# Tuning a minibinder against CutA, one residue at a time

The target is the divalent-cation tolerance protein CutA from Verrucomicrobiota.

Target sequence: MIERQNGTDEEVLICLTTFPDAEKASQIGTVWVESQLAACLNFLPGAESIYRWEGKIESSSEVLAIVKTTRGRLPELEASLQELHPYELPEFLILSPEGGSAEYLKWVRGETTLDKSPS

Starting binder: NDEDKKGLTFKEKIYRMMARIFFRLAAEGGFRAESPAEAADFVSRRLGLSQEDQDFIRAFFENMEGDLLTDDEAALQAGRILRILLEAMQ

Structure prediction before any mutation:
């Protein structure tokens, strides 16, 4: 079944960022999944980037990360990115899916929602 | 500072991030800690964490300062501590 989304804190979001290599992707992704800032990340190695930096055209090989999270977690996810990412200006783009399979969306929400734990 | 960020290892970034969080939480509780471990003890007690969690958080900072954790261990422990804080502060 397909669920359509509205812009609440439970909205599932896709965030795009890149890492310089798979080791950094795995280390930072581990922090995010363990802390429930993200439900999962998909890593696509072999991304080639071309850009202008400080007046020069540069290129590099990177790992593209597709981050599945929820709107309510975005502020803390972005703060963690700024603290941990090796780049001065890391890519961070937020995409809002129109919808998705209801069970998959429910899983993402569950993995980014606080548990009812005893103190 | 660009060059400082390029010079920091992943573990150093983890330590700095976690220390800043605990110093801020301690200060919000009226306590000016002199070390991250001291801040962690104050914050842990203030949040009513179990003794096991208090010991875990203090050990994390001590082990990070002693360079006794791998990058993978640091990531897992930091993530777990952040989840503990999130749950306690609801």
């Amino acid at each position: 079944m397909i669920e359509r989304q509205n812009g609440t804190d439970e909205e599932v979001l896709i965030c795009l960022t890149t890492f310089p290599d798979a080791e950094k992707a795995s280390q930072i992704g581990t922090v995010w999944v363990e802390s429930q800032l993200a439900a999962c990340l998909n890593f696509l190695p072999g991304a080639e980037s071309i850009y202008r930096w400080e007046g020069k055209i540069e290129s590099s090989s990177e790992v593209l990360a597709i981050v599945k999270t929820t709107r309510g977690r975005l502020p803390e996810l972005e703060a963690s990115l700024q603290e941990l990412h090796p780049y001065e200006l890391p890519e961070f783009l937020i995409l809002s899916p129109e919808g998705g399979s209801a069970e998959y969306l429910k899983w993402v929400r569950g993995e980014t929602t606080l548990d009812k734990s005893p103190s | 500072n660009d060059e400082d960020k390029k010079g920091l290892t992943f573990k150093e970034k983890i330590y700095r991030m976690m220390a800043r969080i605990f110093f801020r939480l301690a200060a919000e509780g009226g306590f000016r800690a002199e070390s991250p471990a001291e801040a962690a003890d104050f914050v842990s007690r203030r949040l009513g964490l179990s003794q096991e969690d208090q010991d875990f958080i203090r050990a994390f900072f001590e082990n990070m300062e002693g360079d006794l954790l791998t990058d993978d261990e640091a990531a897992l422990q930091a993530g777990r501590i952040l989840r503990i804080l999130l749950e306690a502060m609801q």

Every structure and outcome here is computed by a prediction model, and no binding has been measured.

## 1. Does F10V hurt or help binding?

Prediction: It hurts badly.

F10, in the binder's helix 1, rests against target Q27. With valine there, the model finds no reliable binding pose. The short side chain probably cannot cover the surface that the aromatic ring reaches.

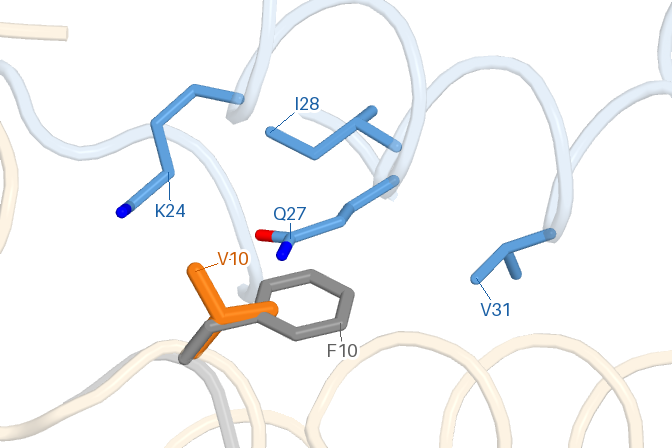
F10V overlaid on the parent's pose, with the old side chain gray, the new one orange, and target K24, Q27, I28 and V31 blue. In every panel, a dashed line is a polar contact in that particular model; the text follows the consensus of the predictions, so the two can differ.

## 2. What does D71R do to the strength of the complex?

Prediction: It weakens it.

D71, in the binder's helix 4, also lies against target Q27. Arginine leaves the binder's placement uncertain, perhaps because such a long side chain is hard to accommodate here.

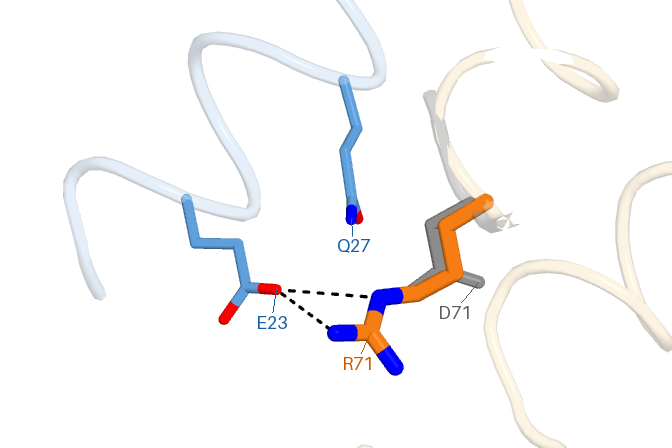
D71R beside target E23 and Q27.

## 3. With G79R in the binder, is there a gain, a loss or no real change in binding?

Prediction: A large loss.

G79 in helix 4 just grazes target V31, E34 and S35, and the arginine variant has no convincing pose. Glycine likely lets the helix approach too closely for a side chain to fit.

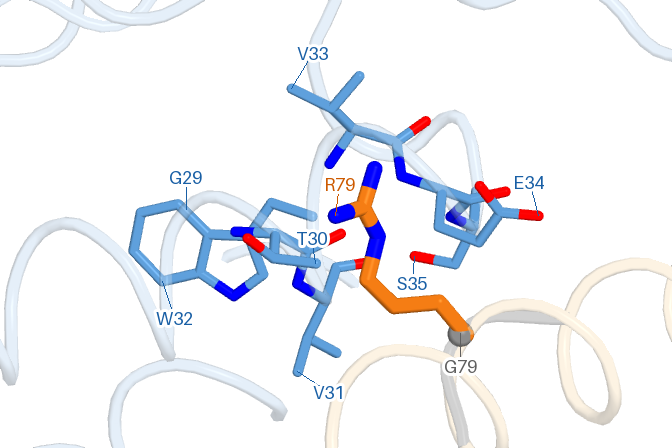
G79R overlaid on the parent's pose, with target G29 through S35.

## 4. Would A75Y help or hurt the interaction?

Prediction: It would hurt a great deal.

One helical turn from G79, the binder's A75 tucks against target Q27 and T30. With tyrosine, the model cannot dock the binder confidently, suggesting too little room for a ring.

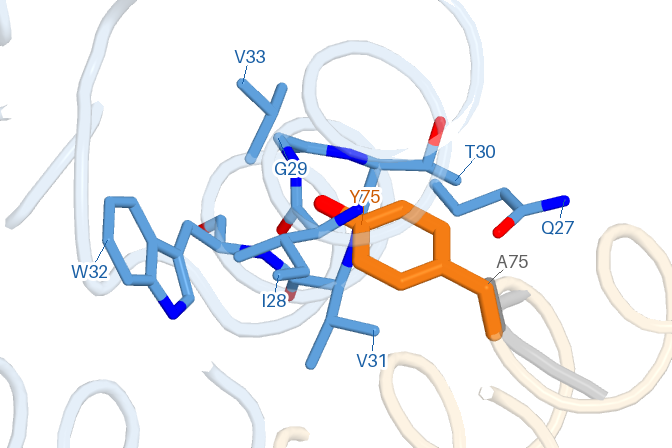
A75Y overlaid on the parent's pose, with target Q27 through V33.

## 5. Does I21R hurt or help binding?

Prediction: It helps greatly.

I21 in helix 1 makes no consistent contact with the target, whereas arginine forms a salt bridge with target E76. Its length and positive charge seem well suited to this acidic patch. The variant becomes the parent sequence.

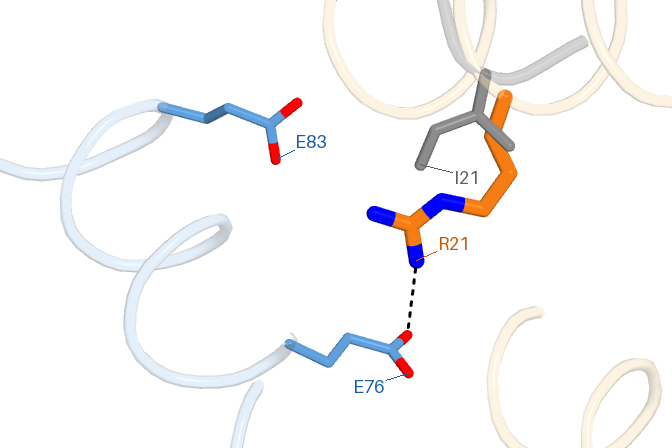
I21R with target E76 and E83.

## 6. What does L86Y do to the strength of the complex?

Prediction: It strengthens it.

L86 in helix 4 touches target R73 and L114. Tyrosine keeps those contacts, adds target T113 and hydrogen-bonds to the backbone of T112. The ring plausibly preserves the packing while the hydroxyl adds an anchor. Nearby, binder R83 gains contact with target S35 but loses its hydrogen bond to the E34 backbone. L86Y joins the parent sequence.

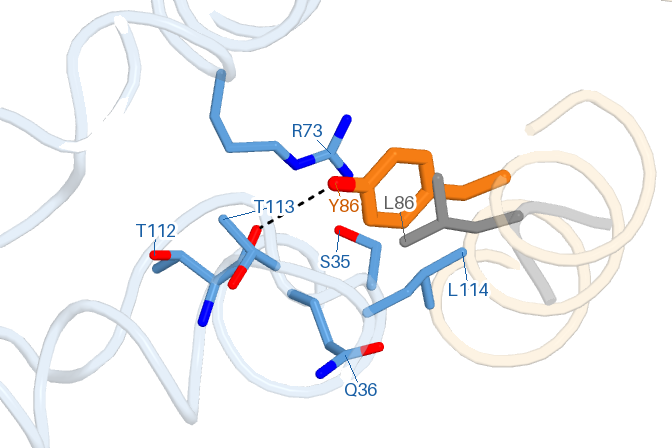
L86Y among target R73, T112, T113 and L114.

## 7. Say we build in A75I: gain, loss or no real change in binding?

Prediction: A loss.

In the current parent sequence, A75 touches target T30. Isoleucine also reaches Q27 and V31, and binder F10 and R83 pick up contacts. However, binder I14 leaves target L84, and binder D71 loses its hydrogen bond to Q27. The added bulk may shift the helices into a poorer overall fit.

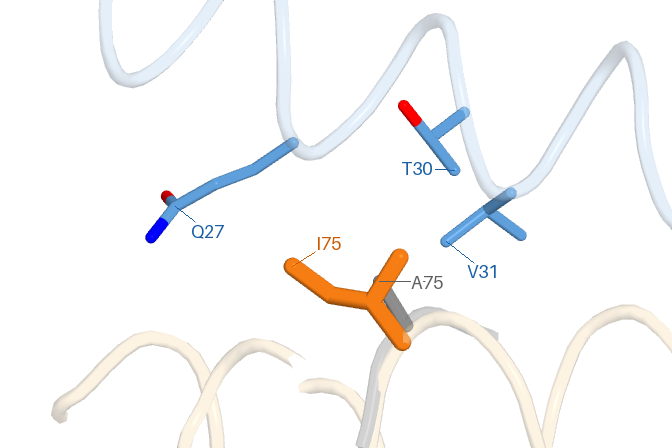
A75I against target Q27, T30 and V31.

## 8. Would I14L help or hurt the interaction?

Prediction: It would help.

Both side chains meet target L84 from helix 1. With leucine, binder F10 gains target I28, while binder Y86 loses target T113. Leucine's different branching may seat the helix better, though the contacts offer no clear explanation. The mutation is carried forward.

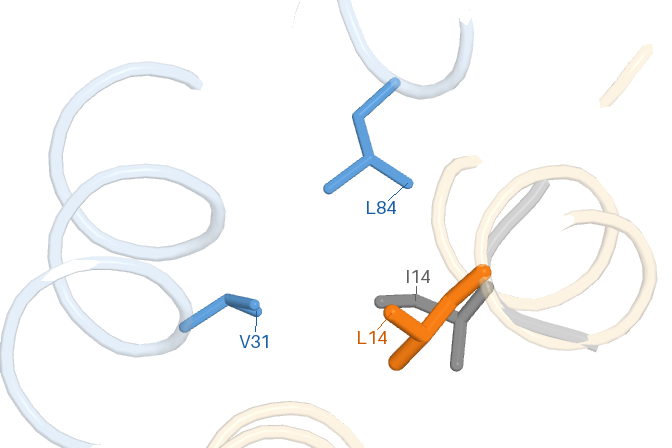
I14L near target V31 and L84.

## 9. Does K13Y hurt or help binding?

Prediction: It hurts.

K13 in helix 1 lies along target L84 and hydrogen-bonds to the H85 backbone. Tyrosine retains the packing but drops the bond. That is the likely cost, even though binder Y86 regains target T113.

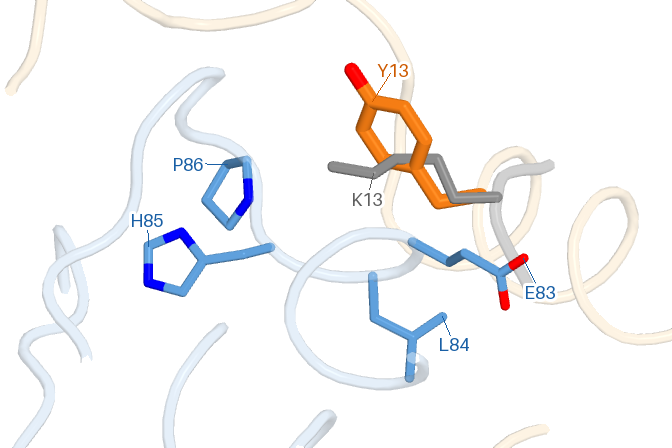
K13Y alongside target E83 through P86.

## 10. What does D71S do to the strength of the complex?

Prediction: Nothing notable.

Binder D71 hydrogen-bonds to target Q27 but sits near the like-charged E23. Serine still touches Q27 and sheds both the bond and the repulsion, which may roughly cancel. Binder K5 also stops packing against target E88. The parent sequence keeps D71.

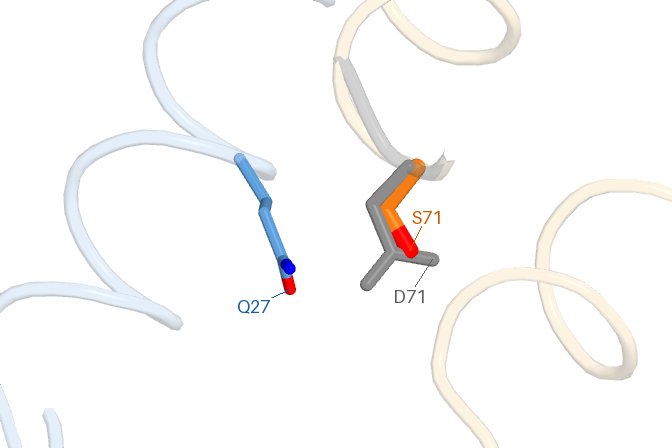
D71S next to target Q27.

## 11. With G79K, is there a gain, a loss or no real change in binding?

Prediction: A large loss.

Lysine replaces the glycine that skims target V31, E34 and S35, and no dependable pose emerges. As with arginine, crowding probably outweighs any attraction to E34.

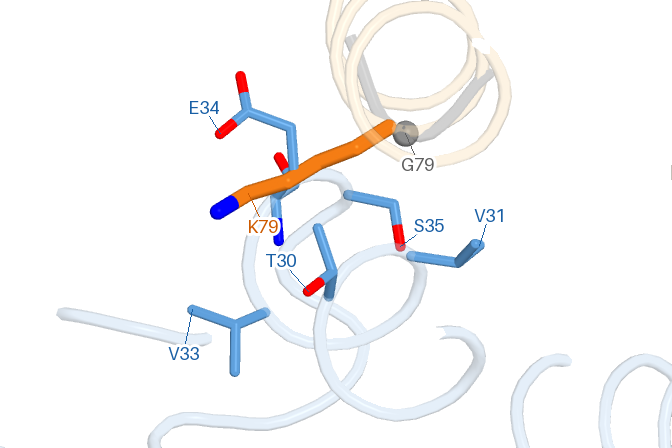
G79K overlaid on the parent's pose, near target V31, E34 and S35.

## 12. Would M17N help or hurt the interaction?

Prediction: It would hurt.

M17 in helix 1 stretches across target S80, E83 and L84, while asparagine reaches only E83. A short, polar side chain seems a poor substitute for methionine's flexible, nonpolar one.

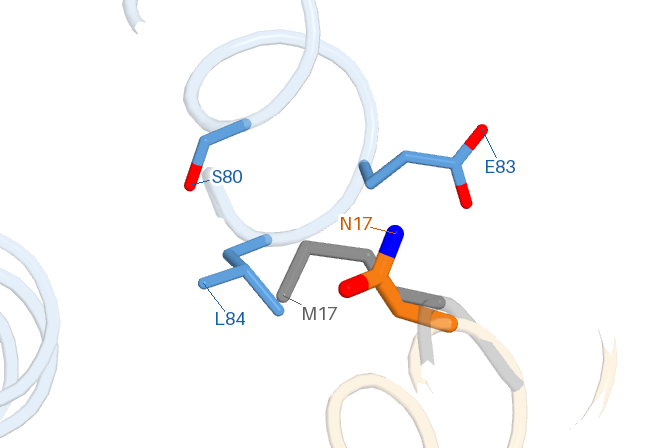
M17N facing target S80, E83 and L84.

## 13. Does G79A hurt or help binding?

Prediction: It hurts severely.

Alanine presses on target V31, E34 and S35, which glycine only brushes. Binder L76 gains target E34, but binder K5, A75 and R83 lose their packing with target E88, T30 and S35, respectively. Even a methyl group appears enough to wedge the surfaces out of position.

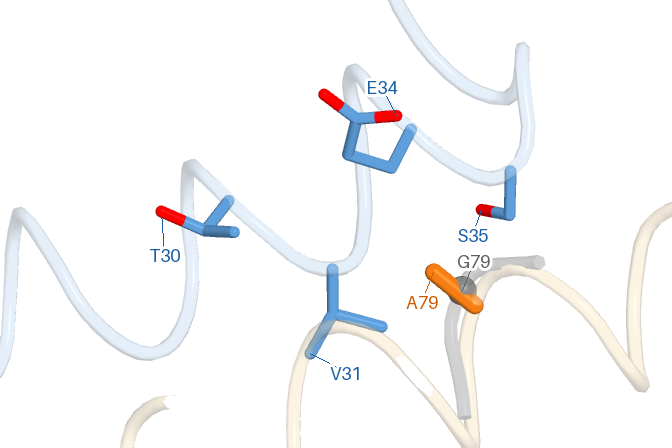
G79A against target T30, V31, E34 and S35.

## 14. What does L76F do to the strength of the complex?

Prediction: Nothing notable.

L76 in helix 4 rests on target T30, while phenylalanine rests on E34 instead. Binder A75 gains target Q27, and binder R80 gains E34. This looks like an even exchange of packing, and the parent sequence keeps leucine.

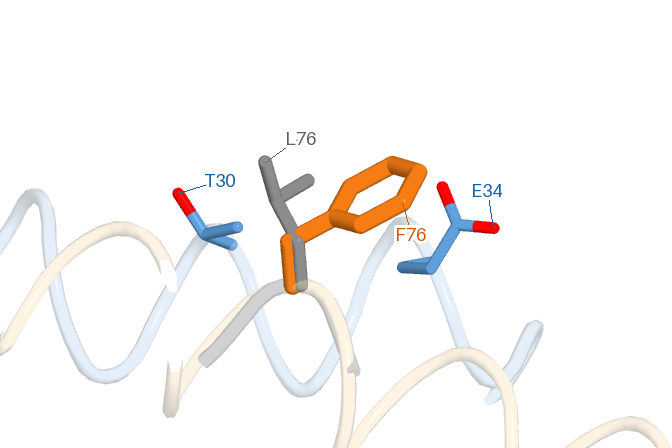
L76F with target T30 and E34.

## 15. Say we introduce Y86D: gain, loss or no real change in binding?

Prediction: A loss.

Aspartate keeps contact with target L114 and forms a salt bridge with R73, but it loses tyrosine's bond to the T112 backbone and sits near the target's acidic E76. Binder E87 gains packing and a backbone hydrogen bond with target D115, again bringing like charges together. Repulsion and the loss of tyrosine's contacts probably outweigh these additions.

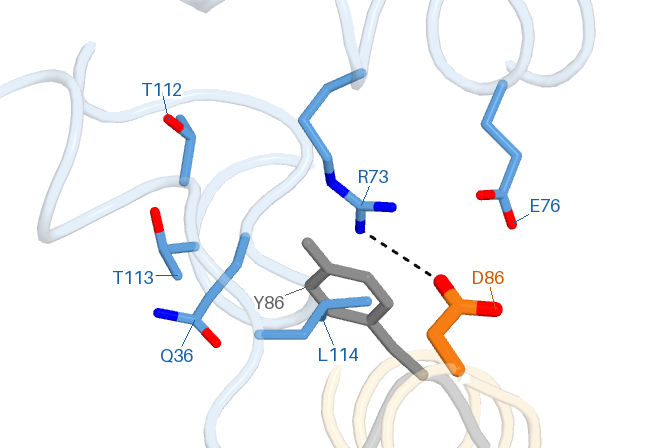
Y86D among target R73, E76, T112 and L114.

## 16. Would N1Y help or hurt the interaction?

Prediction: Neither, really.

N1, in the loop at the binder's start, scarcely meets target K24, and tyrosine makes no lasting contact. The position seems too peripheral to matter, and the mutation is not kept.

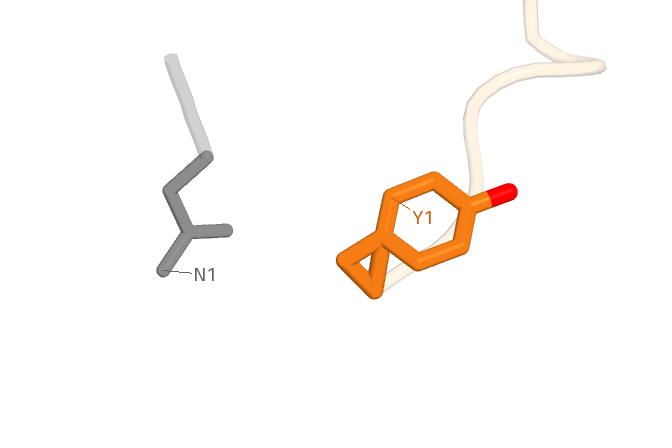
N1Y with the parent overlaid on the variant's pose and no target residue close enough to draw.

## 17. Does D71H hurt or help binding?

Prediction: Neither.

Like serine, histidine stays against target Q27 while giving up both the hydrogen bond to it and the repulsion from target E23. The negative charge appears dispensable, though the parent sequence stays as it is.

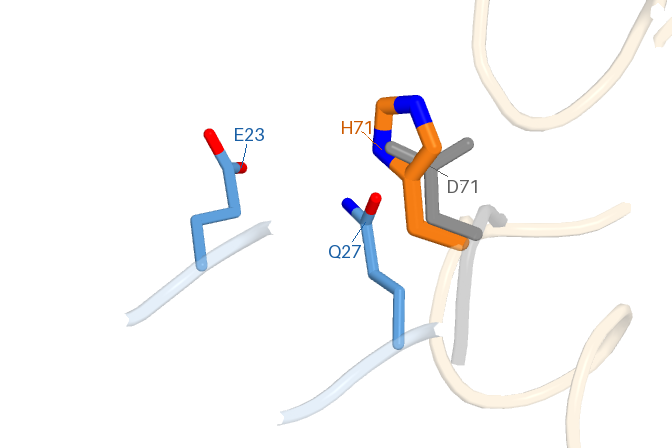
D71H beside target E23 and Q27.

## 18. What does K13R do to the strength of the complex?

Prediction: Nothing notable.

Arginine hydrogen-bonds to the target backbone at L84 instead of H85, and lies against L84 and P86. Unlike tyrosine, it preserves a backbone bond, which may be why it matches lysine. K13 stays.

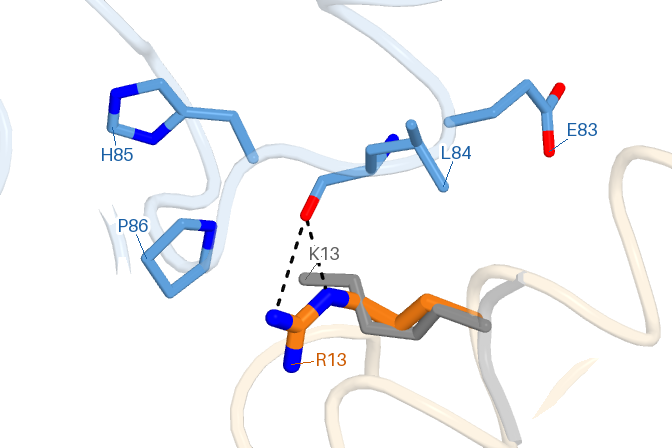
K13R alongside target E83 through P86.

## What CutA wants from a binder

The best design overall carries I14L/I21R/L86Y. It is predicted to bind far better than the starting sequence, with a confidently modelled interface.

Final binder: NDEDKKGLTFKEKLYRMMARRFFRLAAEGGFRAESPAEAADFVSRRLGLSQEDQDFIRAFFENMEGDLLTDDEAALQAGRILRILYEAMQ

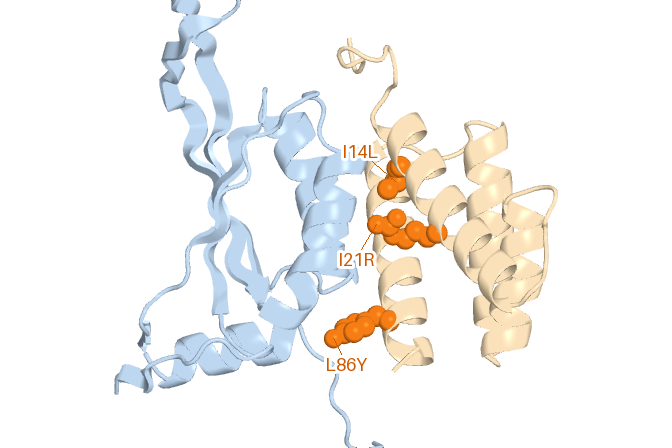
The final complex, with the target pale blue, the binder pale orange and the I14L/I21R/L86Y side chains as orange spheres.

The predictions favor an interface carried by binder helices 1 and 4. On helix 1, they favor nonpolar packing: an aromatic F10 against target Q27 and I28, with L14 and M17 around target L84. Long, positive side chains flank this patch. Lysine or arginine at position 13 bonds to the target backbone, and R20 and R21 face the acidic residues. Both pair with target E83 in the final model, although R21 pairs with E76 when first introduced.

On helix 4, the predictions favor glycine at 79 and alanine at 75, where space appears tight. Farther along, binder R83 forms a salt bridge with target E34, and binder Y86 combines packing with a bond to the target's T112 backbone. Binder positions 1, 71 and 76 tolerate some variation.

The changes to avoid in the binder are added bulk at 75 or 79, shorter side chains at 10 or 17, tyrosine at 13, arginine at 71 and aspartate at 86.